Mutations in a nanobody modelled against a Panicoideae glutathione S-transferase

Target, glutathione S-transferase (possibly a single domain): MARFWAAYIDDKLLSSFLTTSTGKTDEERAEGRRQSSAAAEVLEEALKEYSKGRLFFGGDSVGYVDIVLGGFIPWLRLIDRSTGSKQFDAGMTPLLAAWLEHFGSLDAAKAVMPDLERLVAESDRVL

Starting binder, a nanobody (VHH): DVQLQASGGGSVQAGGSLRLSCVASQNIGDDYPMGWYRQVPGSQRERVALIYKDDTHYAGSVEGRFTISRDNAKNSIYLQMNNLKPEDSAVYYCRALDSRSYWGQGTQVTVSS

Computed backbone of the complex, before any changes:
Amino acid sequence: MARFWAAYIDDKLLSSFLTTSTGKTDEERAEGRRQSSAAAEVLEEALKEYSKGRLFFGGDSVGYVDIVLGGFIPWLRLIDRSTGSKQFDAGMTPLLAAWLEHFGSLDAAKAVMPDLERLVAESDRVL
Amino acid sequence: DVQLQASGGGSVQAGGSLRLSCVASQNIGDDYPMGWYRQVPGSQRERVALIYKDDTHYAGSVEGRFTISRDNAKNSIYLQMNNLKPEDSAVYYCRALDSRSYWGQGTQVTVSS
């Protein structure tokens, strides 16, 4: 399962962020934002299904999908600032908005970084 | 709204095969994950298989026996089910994972011992 969603994020979410950030016209950038919103809704459904009421795609703990999506957080925050609207909006994707708050606070703590590297390696073995 | 129509169910003896089809009412291409789910009365729906472009994923109970595939020219996905077992008996549904899609009507699969 983790490889499937990681591939979706690296393909669909990545391309939508690129179009939003580097589109040549206002129309192209707006299309990128629409695609980003659609991808967020797909990821919201995945989080709902796999977390089973817990915090992360990995359930009670950070899994490989969480790490892959987490790598996009700095870019997501830049887009939020430049557009004046949140990509993981709590009204439309409440689970992702909560996920962003939880995972983002982990990224701010020094003790989390070595554990994240090990989680990535272990997630690859599970796939 | 995209509508999905599942078909190809039926009755079969254990060890047999069936091929399910799911046709989308609109061209959705390969930009969205699609999948097969199944439900036995009184239970929650179980994810059976997913496809996104060339990437696939299967539930452990069906891996090696079931194959999901996609034909974008026909706006369709398929589920080839081999070596069927009585515990595979369920109503099978297909779904596209985007904000515009809904569950299609299911197709019954019944496997006799």

The site was largely helical. One stretch of the target presented aromatic Phe4, Trp5 and Tyr8 beside charged Asp11 and Lys12; another, from Glu31 to Tyr50, included Gln35, Val42, Glu45 and Glu49. Numbering is sequential along each chain, rather than by an antibody scheme. All structures and binding changes were computed, not measured. Each mutant was made from the best design so far and compared with it, and mutations were carried forward only where stated.

Mutant 1. Binder Thr replaced Ser99, a CDR3 residue that grazed target Glu41. One would expect the Ser99 to Thr mutant to bind more tightly than the starting design, and it was kept. The threonine only brushed target Glu41 and Glu45, too little to explain the gain.

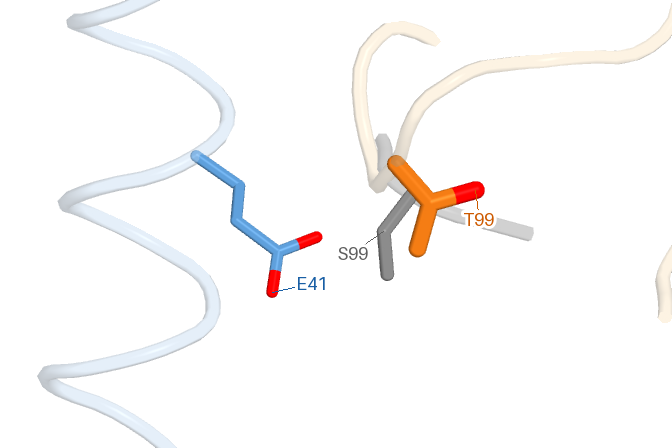
Ser99 to Thr beside target Glu41, with the old side chain gray, the new one orange and target residues blue. Dashes in these pictures mark polar contacts in a single prediction; a bond that most other predictions lack is treated as absent in the text.

Mutant 2. Arg100 to Ser changed a CDR3 residue with no steady target contact. The prediction was a regression from the best design so far. The mutant could not be placed confidently on the target. No lost contact accounted for this, although a large side chain here may have supported the loop.

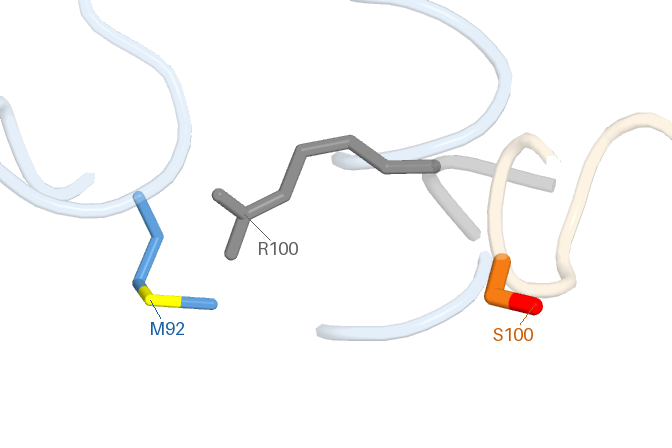
Arg100 to Ser, overlaid on the earlier pose, with target Met92.

Mutant 3. Arg95 to Gly altered the CDR3 residue that formed a salt bridge with target Glu45. In the model, the binder ended up binding far worse. It had no reliable pose. Glycine removed the charge and added backbone freedom at the base of the loop, and either could have mattered.

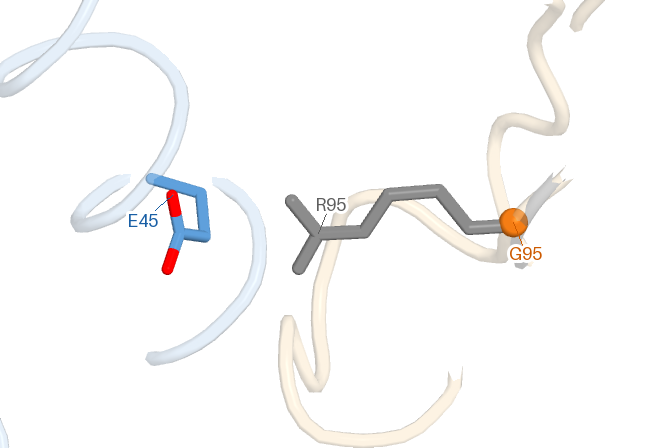
Arg95 to Gly, overlaid on the earlier pose, with target Glu45.

Mutant 4. Pro33 to Leu (CDR1), His57 to Asp (CDR2) and Leu97 to Ala (CDR3) were combined. Pro33 had lain against target Phe4, Trp5, Tyr8 and Val42, and Leu97 against Trp5. His57 had touched target Met1 and Phe4, hydrogen-bonding to the Met1 backbone. The computed verdict was improved binding, and all three were retained. The pose shifted: Leu33 rested on target Phe4 and Tyr8, Ala97 lost contact, and Thr99 reached target Gln35. Asp57 kept the backbone bond and gained one to target Tyr50, whose hydroxyl suits a carboxylate partner. That bond or the reseating may have helped.

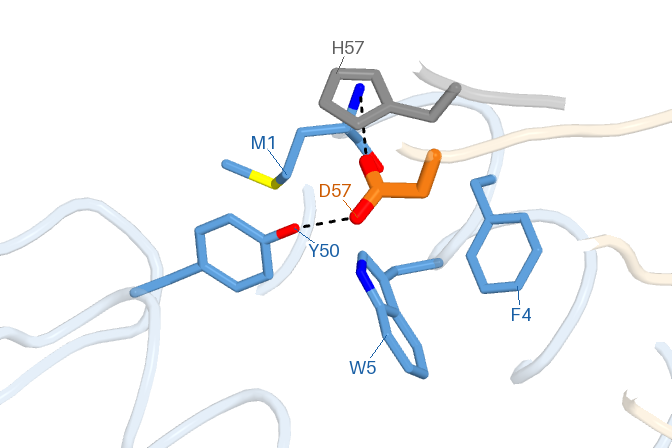
His57 to Asp with target Met1, Phe4, Trp5 and Tyr50.

Mutant 5. The mutations were Leu33 to Arg, Tyr52 to Phe (CDR2) and Arg95 to Tyr. Leu33 had contacted target Phe4 and Tyr8, and Arg95 had paired with Glu45. Tyr52 had covered target Phe4, Tyr8, Asp11 and Lys12, hydrogen-bonding to Asp11. This mutant would be expected to bind much more weakly. Arg33 and Phe52 still packed against the target, but the bond from position 52 and the Glu45 salt bridge disappeared. Losing these polar links while placing a charge on a hydrophobic patch probably contributed.

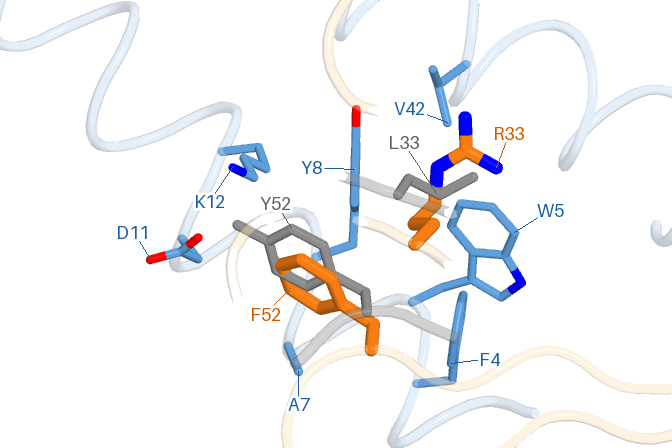
Tyr52 to Phe and Leu33 to Arg near target Phe4, Tyr8, Asp11 and Val42.

Mutant 6. Tyr32 to Trp (CDR1) accompanied Tyr52 to His and Lys53 to Arg (both CDR2). Tyr32 had no lasting contact, whereas Tyr52 hydrogen-bonded to target Asp11 and Lys53 formed a salt bridge with it. The set was predicted to improve on the best design so far and was adopted. His52 and Arg53 preserved both links, and Trp32 stayed clear of the target. Binder Asp31 gained a salt bridge with target Lys12, and Leu33 reached target Val42. The smaller ring at 52 perhaps allowed a closer fit, but no mutation was isolated.

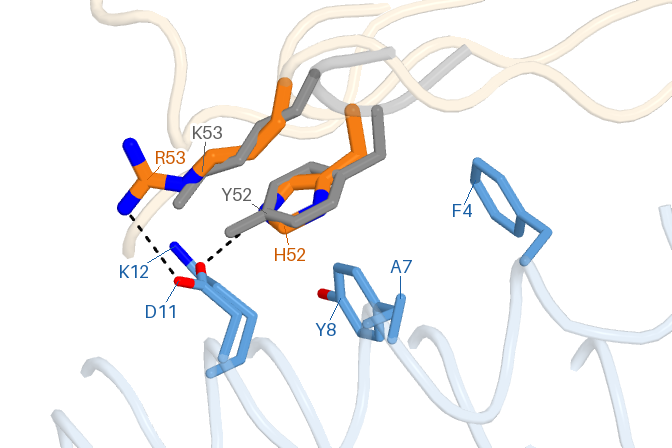
Tyr52 to His and Lys53 to Arg with target Phe4, Tyr8, Asp11 and Lys12.

Mutant 7. Tyr58 to Leu (CDR2), Arg95 to His and Asp98 to Met (CDR3) were made together. Tyr58 had no steady contact, Arg95 paired with target Glu45, and Asp98 skimmed target Ala38. The binder was modelled as binding about as well as before. His95 merely grazed target Val42, and links to target Lys12 and Tyr50 lapsed elsewhere. Met98 took over from Thr99 against target Gln35, possibly offsetting the losses. The Glu45 salt bridge thus appeared dispensable in this combination.

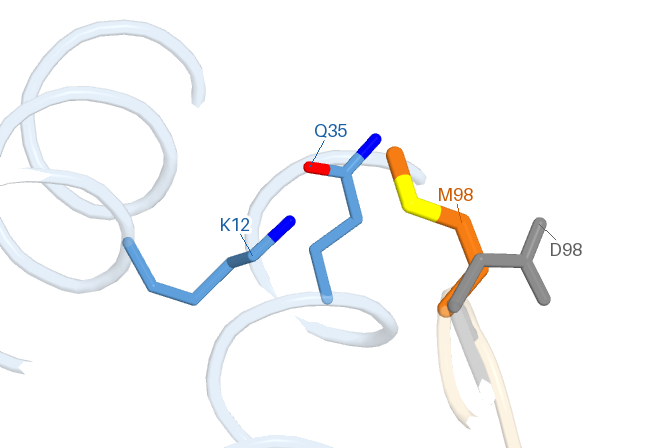
Asp98 to Met with target Lys12 and Gln35.

Mutant 8. Leu33 to Pro was paired with Thr56 to Ile (CDR2). Leu33 had packed against target Phe4, Tyr8 and Val42, while Thr56 scarcely reached Phe4. The predicted verdict was greatly reduced binding. No dependable pose emerged. Proline had been accommodated in the starting design, so either the shifted interface now needed leucine's reach or Ile56 was disruptive.

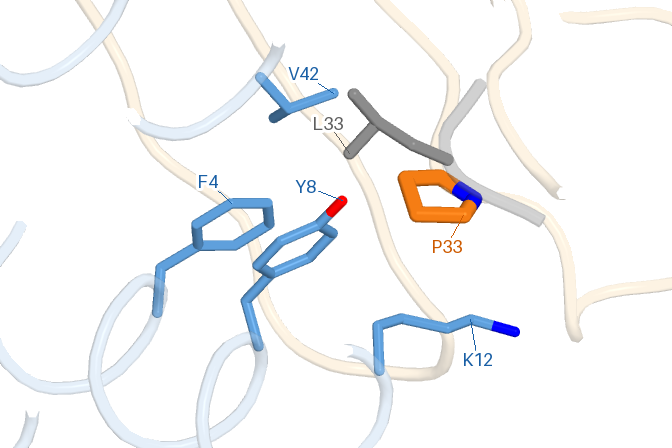
Leu33 to Pro with target Phe4, Tyr8, Lys12 and Val42.

Mutant 9. Asp31 to Arg (CDR1) was combined with Thr99 to Val. Asp31 had held target Lys12 through a salt bridge and a backbone hydrogen bond, and Thr99 had rested on target Gln35. One would expect this mutant to bind about as tightly as the best design so far. Arg31 kept the backbone bond and engaged target Asp11 and Ser15, but brought its positive charge near Lys12. Val99 made only glancing contacts. Gains and losses plausibly cancelled.

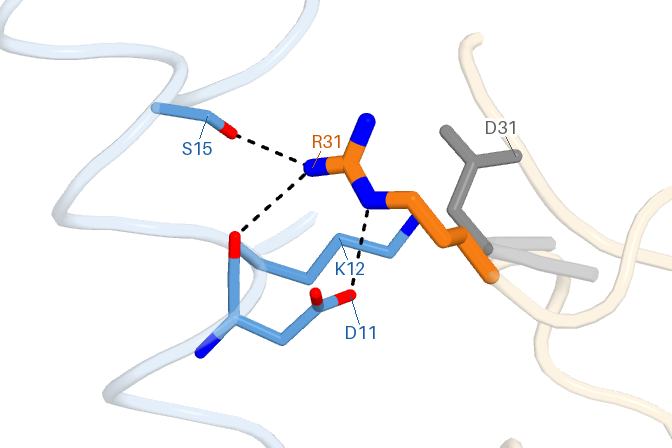
Asp31 to Arg with target Asp11, Lys12 and Ser15.

Mutant 10. Leu33 to Ile was made with two CDR2 mutations, Ile51 to Leu and Asp55 to Ser. Leu33 had sat on target Phe4, Tyr8 and Val42; Asp55 lay against Phe4, which Ile51 hardly touched. The model indicated a step back in binding. These contacts all persisted, and Ile33 also reached target Trp5, so they did not explain the decline. Altered side-chain branching at 33 or 51 may have disturbed the loops.

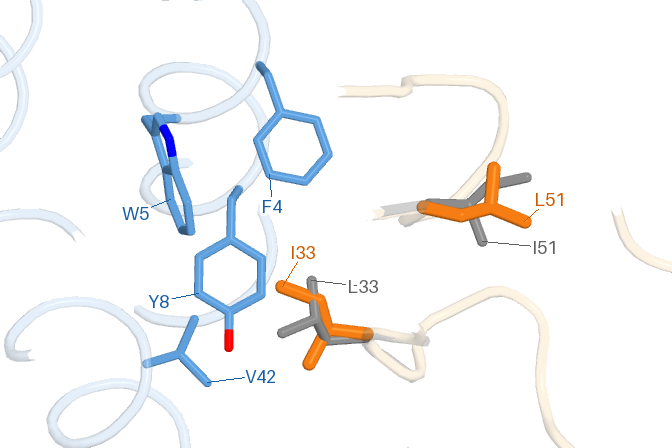
Leu33 to Ile and Ile51 to Leu near target Phe4, Trp5, Tyr8 and Val42.

Mutant 11. The mutations were Leu50 to Ile (CDR2), Arg95 to Asn and Thr99 to Ile. The original residues had contacted, respectively, target Phe4 and Trp5, Glu45, and Gln35. As for this combination, predicted binding ended up far worse. Ile50 kept both aromatic partners, but Asn95 made no steady contact, Ile99 only brushed the target, and Leu33 left target Tyr8. Short, neutral asparagine could not replace the salt bridge, a likely part of the loss.

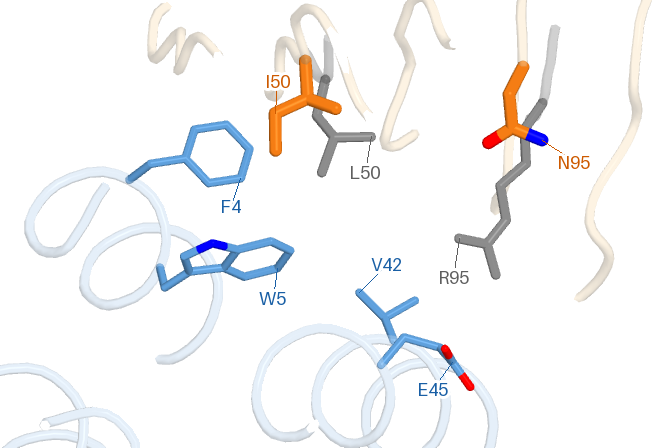
Leu50 to Ile and Arg95 to Asn with target Phe4, Trp5, Val42 and Glu45.

Mutant 12. Thr56 to Ile, Asp57 to Thr and Arg95 to Asn were combined. Thr56 had grazed target Phe4, Asp57 had touched Phe4 and hydrogen-bonded to Tyr50, and Arg95 had paired with Glu45. The computed verdict was sharply reduced binding. The Phe4 contacts survived, but the links to Tyr50 and Glu45 were gone, apparently with nothing to compensate.

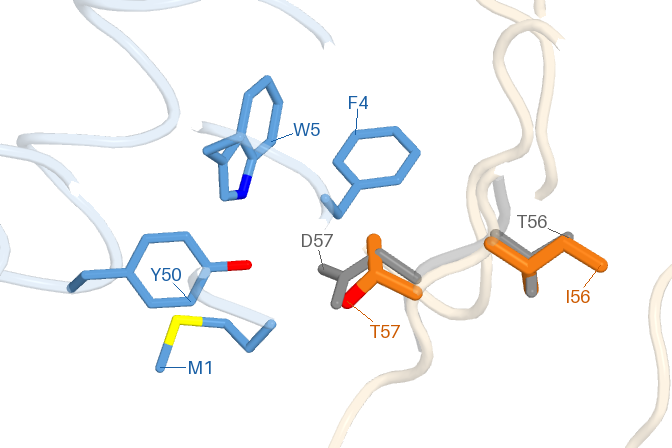
Asp57 to Thr and Thr56 to Ile with target Met1, Phe4, Trp5 and Tyr50.

Mutant 13. Asp31 to Asn was paired with Thr99 to Ser. Asp31 had bound target Lys12 through both charge and backbone, and Thr99 had leaned on target Gln35. The mutant would be expected to bind more tightly, and both mutations were carried forward. Asn31 retained only the backbone bond. Ser99 hydrogen-bonded to target Glu31 and packed against Arg34 and Gln35. Binder Asp98 gained a bond to Gln35, despite approaching like-charged Glu31. The reversal of mutant 1 suggested that the preference at 99 depended on the pose, although Asn31 may have contributed.

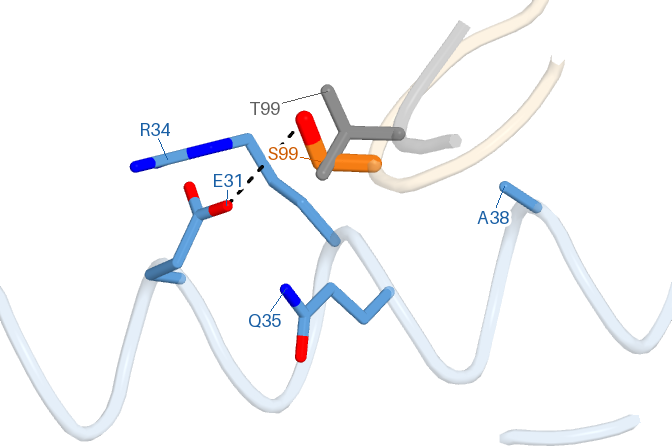
Thr99 to Ser with target Glu31, Arg34, Gln35 and Ala38.

Mutant 14. Arg100 to Tyr changed a residue that by now just reached target Ala38. No real change from the best design so far was predicted. Tyrosine made the same marginal contact. Taken with mutant 2, this hinted that bulk mattered more than charge here, though the backgrounds differed.

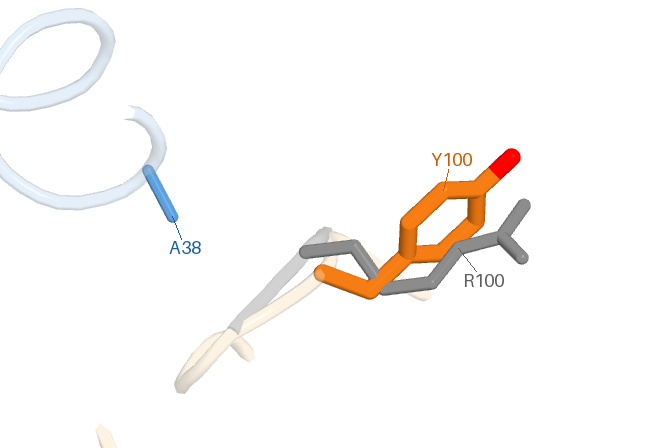
Arg100 to Tyr beside target Ala38.

Mutant 15. Asp55 to Ser was tested alone, at a position resting on target Phe4. The modelled binder ended up binding about as well as before. Serine kept the contact, which seemingly needed no charge. This pointed to the other two mutations as the likelier cause of the decline in mutant 10.

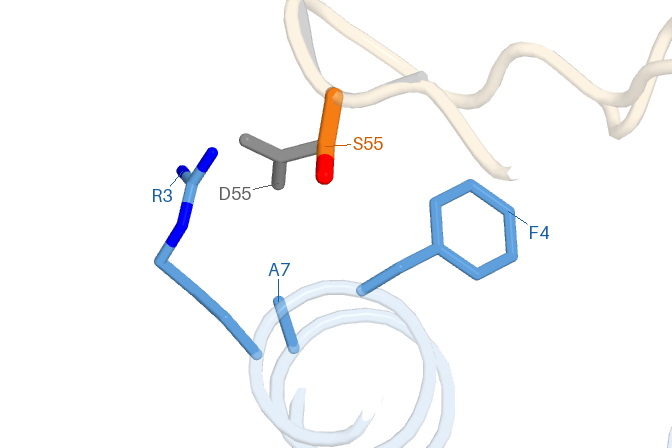
Asp55 to Ser with target Arg3, Phe4 and Ala7.

Mutant 16. Ile28 to Leu (CDR1), Leu50 to Ser and Ala97 to Val were introduced together. Only Leu50 had steady contacts, with target Phe4 and Trp5. The predicted verdict was improved binding, and the three were kept. Leu28 remained out of contact, Val97 packed against target Val42, and Ser50 touched only Phe4. Target Trp5 now met binder Arg47 and hydrogen-bonded to binder Asp57. The smaller serine may have made room for these contacts while valine added hydrophobic packing, but the effects were not separated.

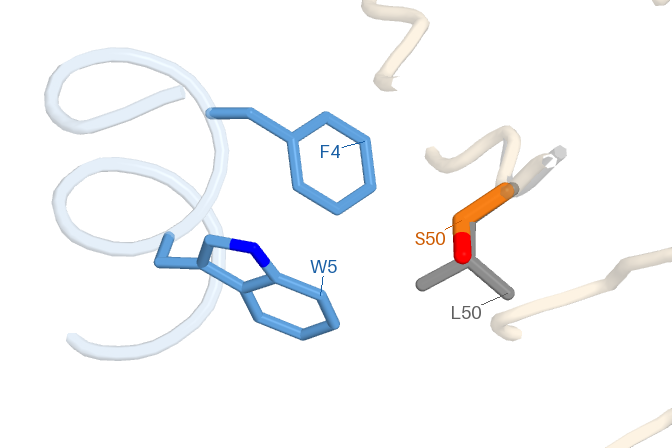
Leu50 to Ser with target Phe4 and Trp5.

Mutant 17. Arg95 to Tyr was made alone, at the residue paired with target Glu45. One would expect this mutant to bind far more weakly than the best design so far. The model found no convincing pose. A bulky, neutral ring presumably could not substitute for the long, positive side chain, consistent with mutant 5.

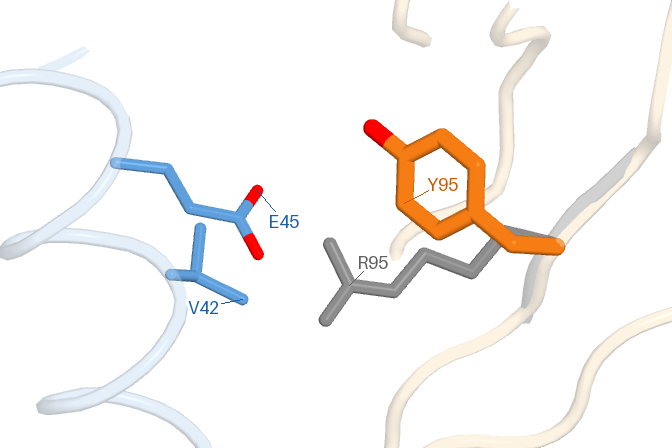
Arg95 to Tyr, overlaid on the earlier pose, with target Val42 and Glu45.

The best design overall was mutant 16, which had a confidently modelled interface and was predicted to bind far better than the starting nanobody.

Final binder: DVQLQASGGGSVQAGGSLRLSCVASQNLGDNWLMGWYRQVPGSQRERVASIHRDDTDYAGSVEGRFTISRDNAKNSIYLQMNNLKPEDSAVYYCRAVDSRSYWGQGTQVTVSS

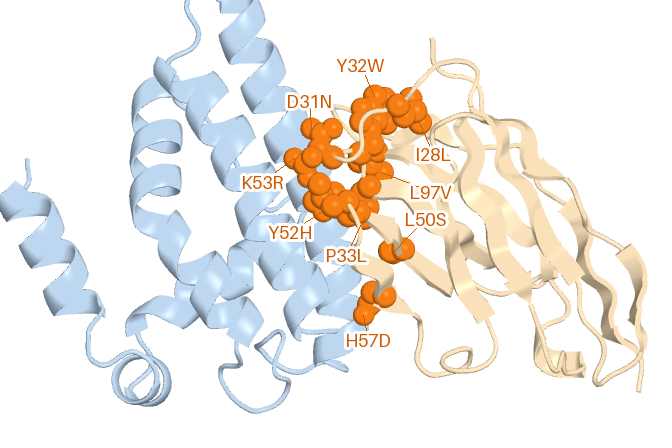
The final complex, with the target pale blue, the binder pale orange and side chains differing from the start as orange spheres.

The predictions favored a hydrophobic center bordered by polar links. Binder Leu33 covered target Phe4, Trp5, Tyr8 and Val42, with Val97 also on Val42, and small Ser50 appeared to leave space around Trp5. Target Asp11 was best served by a hydrogen-bonding ring at 52 and a positive residue at 53, here His and Arg. Asp57 accepted hydrogen bonds from target Trp5 and Tyr50, while small, polar Ser99 suited target Glu31 and Gln35. The target's acidic Glu45 and Glu49 were met by Arg95 and framework Arg47, although the latter was never varied.

The clearest computed preference was to keep Arg95: Gly or Tyr alone was very costly, as were both combinations containing Asn, and only His, with two accompanying mutations, broke even. The predictions also disfavored Ser at 100 and, less certainly because they were tested only in combinations, Arg, Ile or Pro in place of Leu33, Phe at 52, Ile at 56 and Thr at 57. Charge appeared optional at binder positions 31, 55 and 100.